# A nanobody against a Flavobacteriaceae carboxypeptidase-like protein

Target sequence: MCVMRFFIITFFFFISLQNFGQSFKMSSLIDDYNRNGEIEGVVFDGENESEPLIFAEVFVKETNMAVVTEIDGSFKLSLKPGKYSLLFSFIGYKSIEIKNIEVSSSSTIKLNQVLNALKIETSISEINTILKAK

Starting nanobody, numbered sequentially along the chain: QLQLVETGGGLVKPGGSLRLSCVVSGFDVRYRSMAWVRQAPGKELEWVSSIFAAAGFTYYEDSVKGRFTISTDNAKNTLYLQMSSLKPEDTAVYYCARPLGGDPDGPTYHWGQGTQVTVSS

Co-folded model of the target and the binder:
């Protein structure tokens, strides 16, 4: 995981050189003026009060990429400016989708979410039967 | 088309080992949270282990910690569960599972057909 952060730091260095009056050729560098924005927050376990929910998936539908929550329930997404839909999931819990999240350059959106367990007798067949019947 | 196909189950004696495989198509196994779950006859579904390969995160249910190892082969888009020191209570149908997207009113996870593991003398 350190390798990806190392790569980002290298790109930051090249961006700062643009202030010498000559822009680099636009090759494979980060988009010129559009810096990533961020979505961050904490996912909580609705079955256990305010306890953090570890290893919940936060899936970005537009990019087909995901992150998972840390031990403290926190997550962080770095995304190009745009409109996004996030799907919050945890095994045995009801998923929640948040649509139409607008990410602006260099902005941070705080987004906390509470997930609740499926209150179903816990077999895969019982869960599928109940959900399909509705 | 999204498919999860579990293989590698079988009959093994207590203390033995098996490796389960889940061949994935329709998405990249690195960028989704993947899990193994199991169901013994007449028992509730039990979460076993999860992996998020892109970040190198793994997590295990307490009773399998130290005995089971979850991993991926990203080139083959395949999820594995290496099971060792198997006990009779590990007898179950094992499923690989992925969070389901795009249907807020449907099932929350997609899983394959399952593979039977039987640990018996």
């Amino acid at each position: 995981m350190c390798v990806m952060r190392f790569f980002i730091i290298t790109f930051f260095f090249f961006i700062s050189l643009q202030n010498f009056g000559q822009s680099f050729k636009m090759s494979s560098l980060i988009d010129d003026y559009n810096r990533n924005g961020e979505i961050e927050g904490v996912v909580f376990d609705g079955e256990n009060e305010s306890e953090p929910l570890i290893f919940a998936e936060v899936f970005v539908k537009e990019t087909n990429m995901a992150v998972v929550t840390e031990i403290d329930g926190s997550f962080k997404l770095s995304l190009k400016p745009g409109k996004y839909s996030l799907l919050f999931s945890f095994i045995g819990y009801k998923s929640i989708e948040i649509k139409n999240i607008e990410v602006s350059s260099s902005s941070t959106i705080k987004l906390n979410q509470v997930l609740n367990a499926l209150k179903i007798e816990t077999s895969i067949s019982e869960i599928n039967t109940i959900l399909k019947a509705k | 088309q999204l498919q999860l196909v579990e293989t590698g189950g079988g009959l093994v004696k207590p203390g033995g080992s098996l490796r389960l495989s889940c061949v994935v198509s329709g998405f990249d196994v690195r960028y989704r949270s993947m899990a193994w779950v199991r169901q013994a006859p007449g028992k509730e579904l039990e979460w076993v282990s999860s992996i998020f390969a892109a970040a190198g995160f793994t997590y295990y249910e307490d009773s399998v910690k130290g005995r089971f190892t979850i991993s991926t082969d990203n080139a083959k888009n395949t999820l594995y569960l290496q099971m060792s020191s198997l006990k009779p209570e590990d007898t179950a149908v094992y499923y690989c599972a992925r969070p389901l997207g795009g249907d807020p009113d449907g099932p929350t996870y997609h899983w394959g057909q399952g593979t039977q593991v039987t640990v018996s003398s």

All structures and binding effects here are computed predictions, not measurements.

## CDR1, CDR3 and the target's strands

Round 1 combines S33H and L100V. The binder's Ser33 lies against target Glu57 and hydrogen-bonds to it through the backbone, while Leu100 grazes target Leu87. The result is a large predicted loss, with no reliable pose. Histidine may crowd Glu57, but the mutations are not tested separately.

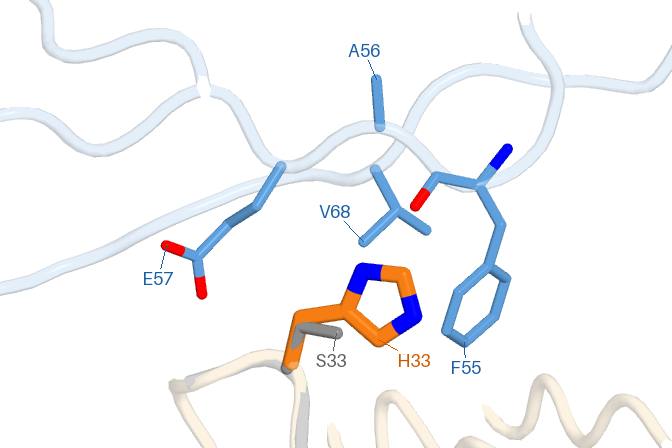
S33H on the earlier pose, with the old side chain gray, the new one orange and target Phe55, Glu57 and Val68 blue. Throughout, dashed lines are the polar contacts of just the one model drawn; the discussion ignores those that don't recur across predictions.

Round 2 makes G101A and G102F, at CDR3 glycines that brush target Leu87 and Lys61, respectively. The pair underperforms in silico. The pose shifts, Ala101 still only brushes Leu87, and Phe102 finds no steady partner, perhaps because the ring is too bulky here.

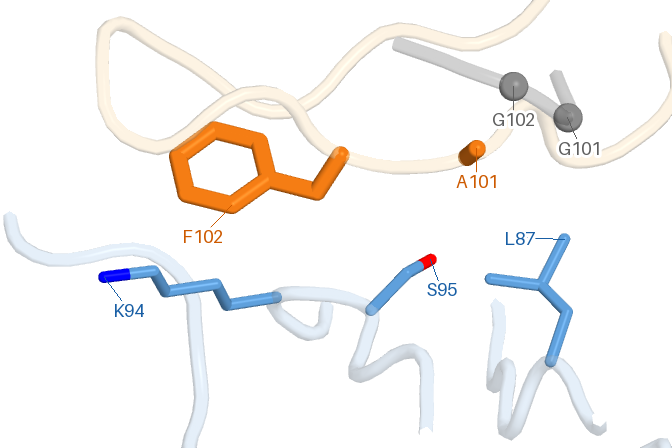
G101A and G102F near target Leu87, Lys94 and Ser95, with the old binder laid onto the new pose.

Round 3 tries T108Y, where the binder's threonine lightly touches target Tyr93, Ser95, Leu118 and Leu131. It comes out far behind in the prediction. No dependable pose emerges, so contacts cannot explain why tyrosine fares poorly in this background.

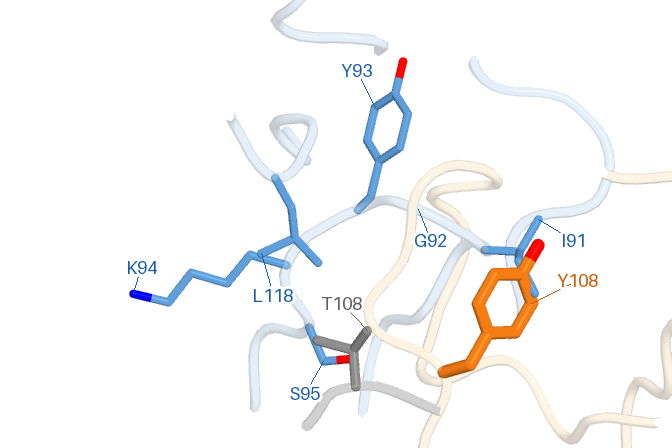
T108Y on the earlier pose, near target Tyr93, Lys94, Ser95 and Leu118.

Round 4 pairs A53V with Y109S. The binder's Ala53 has no steady contact, whereas Tyr109 rests on target Phe90 and Ile91 and hydrogen-bonds to the Ile91 backbone. The pair is predicted to destabilize the complex severely. Val53 finds no partner, Ser109 merely grazes target Ile130, and Ile91 trades binder Val37 for Pro99. Losing the tyrosine is the likelier cause.

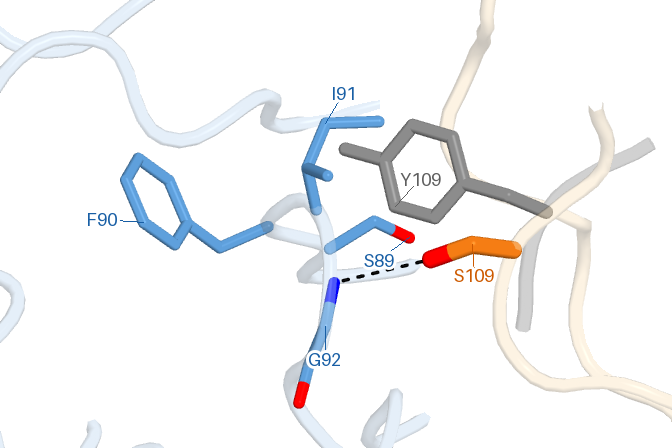
Y109S beside target Ser89, Phe90 and Ile91.

In round 5, R32Y replaces a CDR1 arginine that lies against target Glu57 and Phe59 and forms a salt bridge with the glutamate. A large predicted loss follows, and the binder cannot be placed reliably. A neutral ring presumably cannot replace the charge pairing.

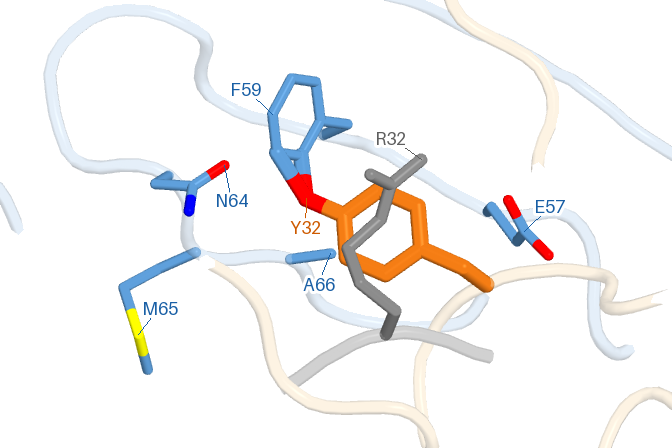
R32Y near target Glu57, Phe59 and Met65.

Round 6 brings P99V, D103Y and T108I. In the binder, Pro99 sits against target Glu57 and Ser89, Asp103 has no steady partner, and Thr108 has only its light contacts. This variant underperforms badly in silico. Without a trustworthy pose the cause stays open, and the starting design remains the running best.

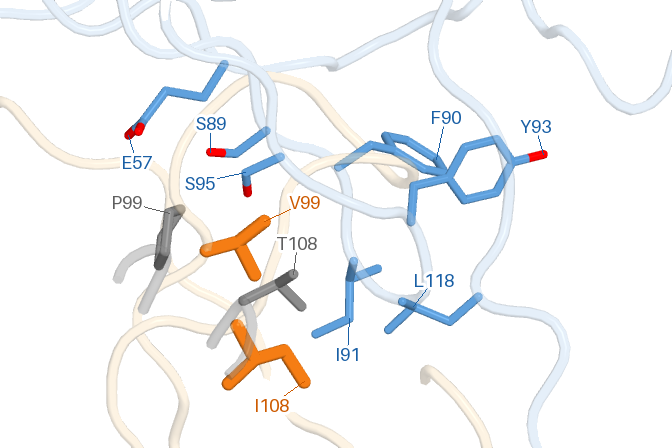
P99V and T108I on the earlier pose, near target Glu57, Ser89, Tyr93 and Ser95.

## Around target Phe55 and Ile91

Round 7 makes A35V and Y59M. The binder's Ala35 skims target Ile91, and Tyr59 leans on target Phe55. The pair gives a predicted gain and becomes the running best. Val35 and Met59 keep much the same contacts, which leaves the gain unexplained, though either might fit its hydrophobic neighbor more snugly.

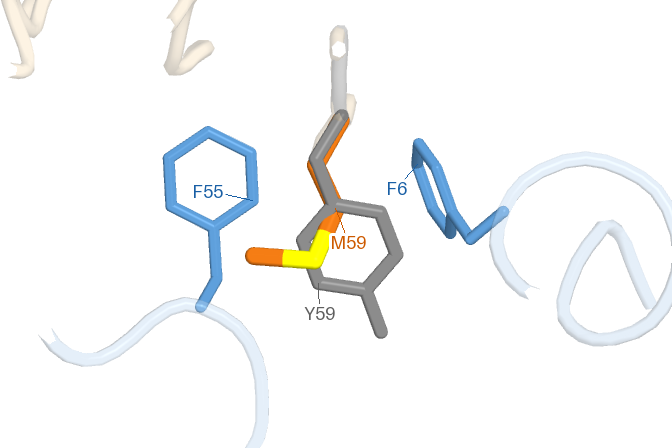
Y59M near target Phe55 and Phe6, with the old binder laid onto the new pose.

## CDR3 along target Leu87 to Glu97

Round 8 adds a methyl group with G102A, where the binder's glycine now grazes target Leu87 and Ser95. The mutation is predicted to stabilize the complex and is carried forward. Ala102 nestles against target Ser95, Ile96 and Glu97, while binder Thr108 and Tyr109 settle onto target Ser95 and Ser89, respectively. Alanine probably fills a small space and steadies the loop without phenylalanine's bulk.

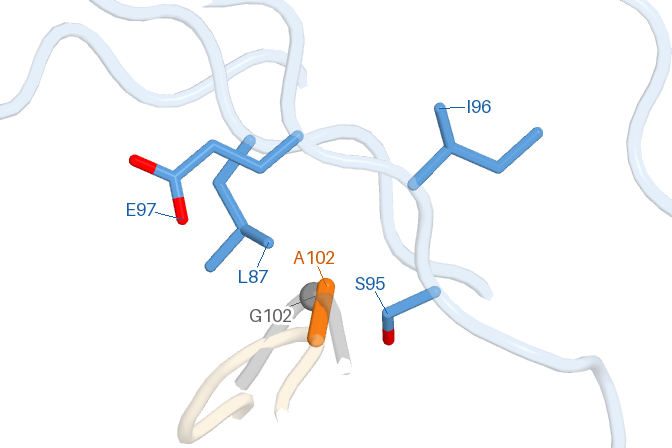
G102A beside target Leu87, Ser95, Ile96 and Glu97.

Round 9 tests P99L at the proline resting on target Glu57 and Ser89. It falls far behind the running best in the prediction. In a shifted pose, Leu99 meets target Ser89, Phe90 and Ile91 but leaves Glu57. Binder Tyr109 loses Ser89 and Phe90, and Thr108 loses target Ser95, suggesting that leucine competes for the tyrosine's space.

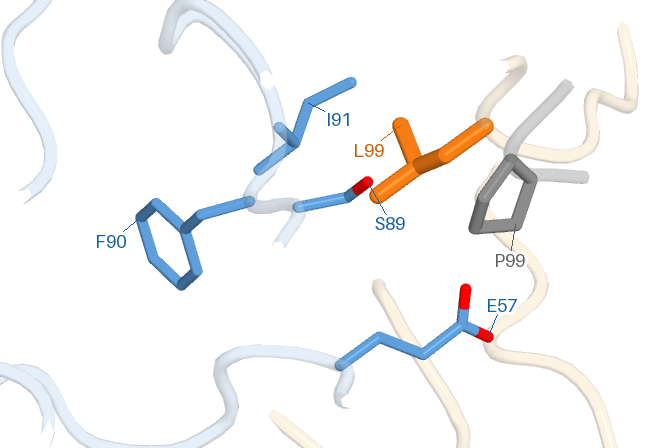
P99L among target Glu57, Ser89, Phe90 and Ile91.

Round 10 puts P99V at the same proline, alongside M59Y, which reverts the methionine on target Phe55. The predicted loss is large. Tyr59 retains Phe55, while Val99 swaps target Glu57 for Ile91. Binder Tyr109 picks up target Ile130 but loses Ser89, and binder Ala102 and Thr108 lose target Ile96 and Ser95, respectively. Proline's rigid ring may organize CDR3, although the reversion could also contribute.

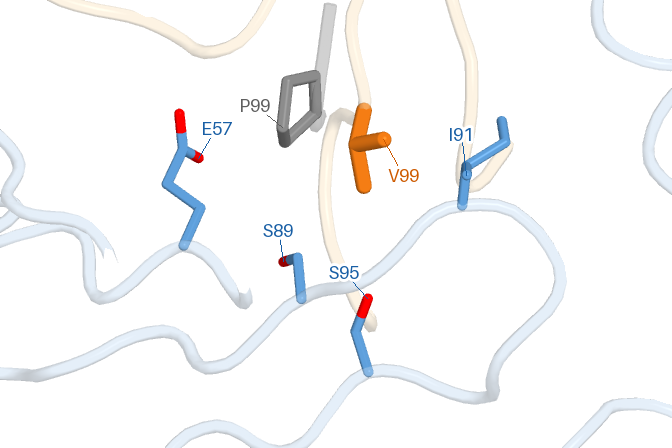
P99V near target Glu57, Ser89, Ile91 and Ser95.

Round 11 tries L100N, at a binder leucine that only skims target Leu87. The prediction is essentially unchanged, and the running best stays. Asn100 skims the same residue, and binder Tyr109 loses target Ser89. Leucine's hydrophobic side chain appears to contribute little.

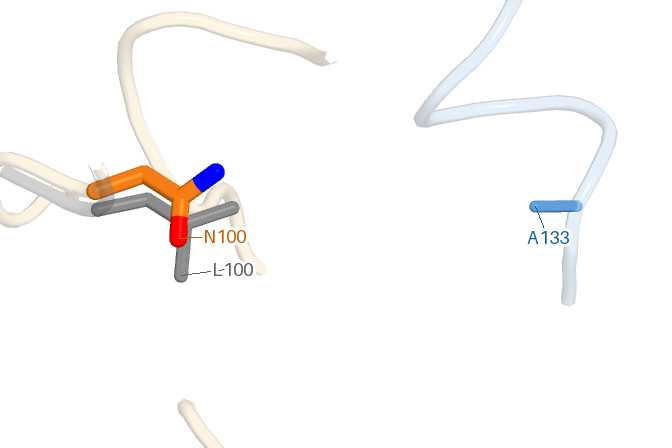
L100N with target Ala133.

## The CDRs and the target's strands and C-terminal region

Round 12 combines F57I, L100N and T108Y. The binder's Phe57 contacts target Phe55 and Val68, Leu100 grazes target Leu87, and Thr108 rests on target Ser95. The trio outperforms the running best in silico, and all three are kept. Ile57 retains only Phe55, and Asn100 stays peripheral. Tyr108 spreads across target Lys94, Ser95, Leu118 and Ile130, with a backbone-to-backbone hydrogen bond to Ile130.

That makes Tyr108 a tempting explanation, yet T108Y alone gives a large predicted loss in round 3. Ala102 or other changes may let the loop accommodate the ring, and no single mutation can take the credit.

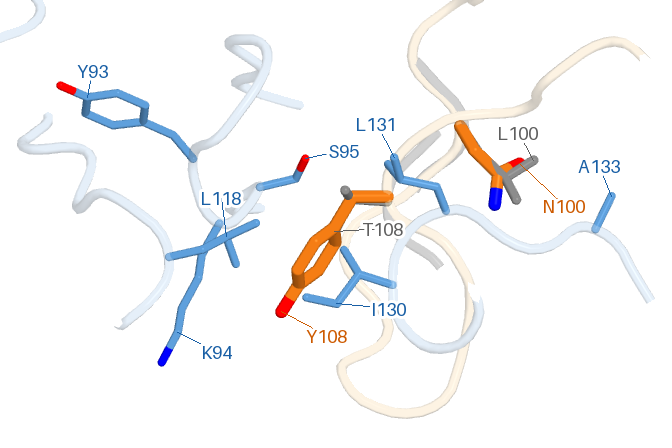
T108Y and L100N near target Lys94, Ser95, Leu118 and Ile130.

Round 13 makes R32F and Y108I, changing the arginine on target Glu57 and Phe59 and the tyrosine that reaches target Ile130. The variant comes out far behind in the prediction and has no reliable pose. Losing the salt bridge, the tyrosine's broad contact or both could be responsible.

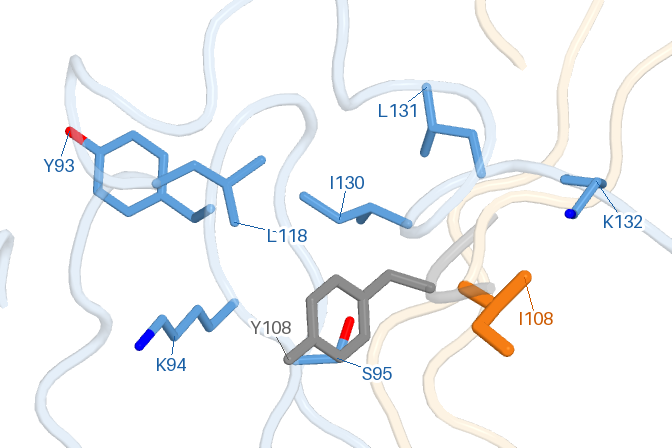
Y108I on the earlier pose, near target Lys94, Ser95, Leu118 and Ile130.

Round 14 changes that arginine with R32S and adds A102I, at the alanine tucked against target Ser95, Ile96 and Glu97. Together they are predicted to destabilize the complex greatly, and no credible pose results. Serine lacks the charge and isoleucine may be too large, but their effects cannot be separated.

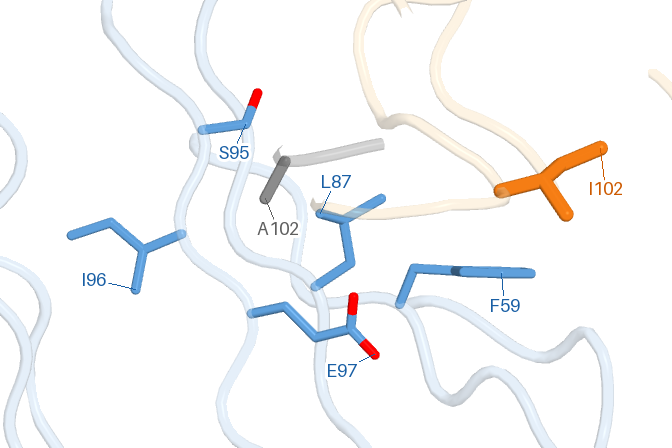
A102I on the earlier pose, near target Leu87, Ser95, Ile96 and Glu97.

Round 15 tests Y109L. The binder's tyrosine contacts target Ser89, Phe90, Ile91 and Leu131, and hydrogen-bonds to the backbone of Phe90 and Ile91. Leucine underperforms by a wide margin in silico. It keeps only Ile91 as the pose shifts, and binder Ser33, Pro99 and Ala102 lose their packing against target Glu57, Ser89 and Ser95, respectively. Hydrophobicity alone seems a poor substitute for the ring and hydroxyl.

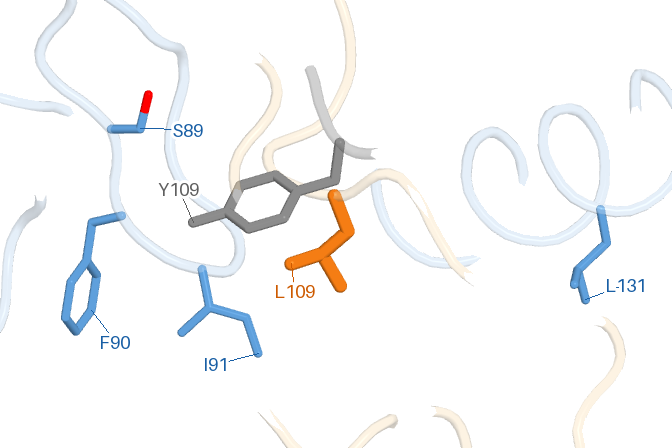
Y109L beside target Ser89, Phe90, Ile91 and Leu131.

## The whole interface

The overall best is the round 12 design, carrying A35V, F57I, Y59M, L100N, G102A and T108Y. It comes out far ahead of the start in the prediction, with a confidently modelled interface.

Final sequence: QLQLVETGGGLVKPGGSLRLSCVVSGFDVRYRSMVWVRQAPGKELEWVSSIFAAAGITMYEDSVKGRFTISTDNAKNTLYLQMSSLKPEDTAVYYCARPNGADPDGPYYHWGQGTQVTVSS

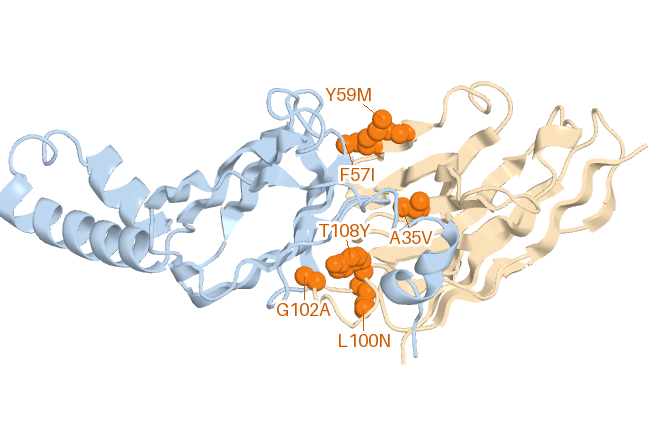
The final complex, with the target pale blue, the binder pale orange and the mutated side chains as orange spheres.

The predictions favor a binder that meets target Glu57 with a positively charged Arg32 and a small, hydrogen-bonding Ser33. In CDR3 they favor rigid Pro99, compact Ala102, and Tyr109 for both packing and hydrogen bonds at target Phe90 and Ile91. Binder Tyr108 extends the interface to target Ile130, but is favored only in combination with other mutations, while position 100 accepts leucine or asparagine.

Hydrophobic cover completes the modelled site, with binder Phe52, Ile57 and Met59 around target Phe55, and binder Val35, Val37 and Trp47 around target Ile91, though none is tested alone. Designs fare better in silico when they avoid neutral residues at binder position 32, bulky ones at 102, and replacements of Pro99 or Tyr109.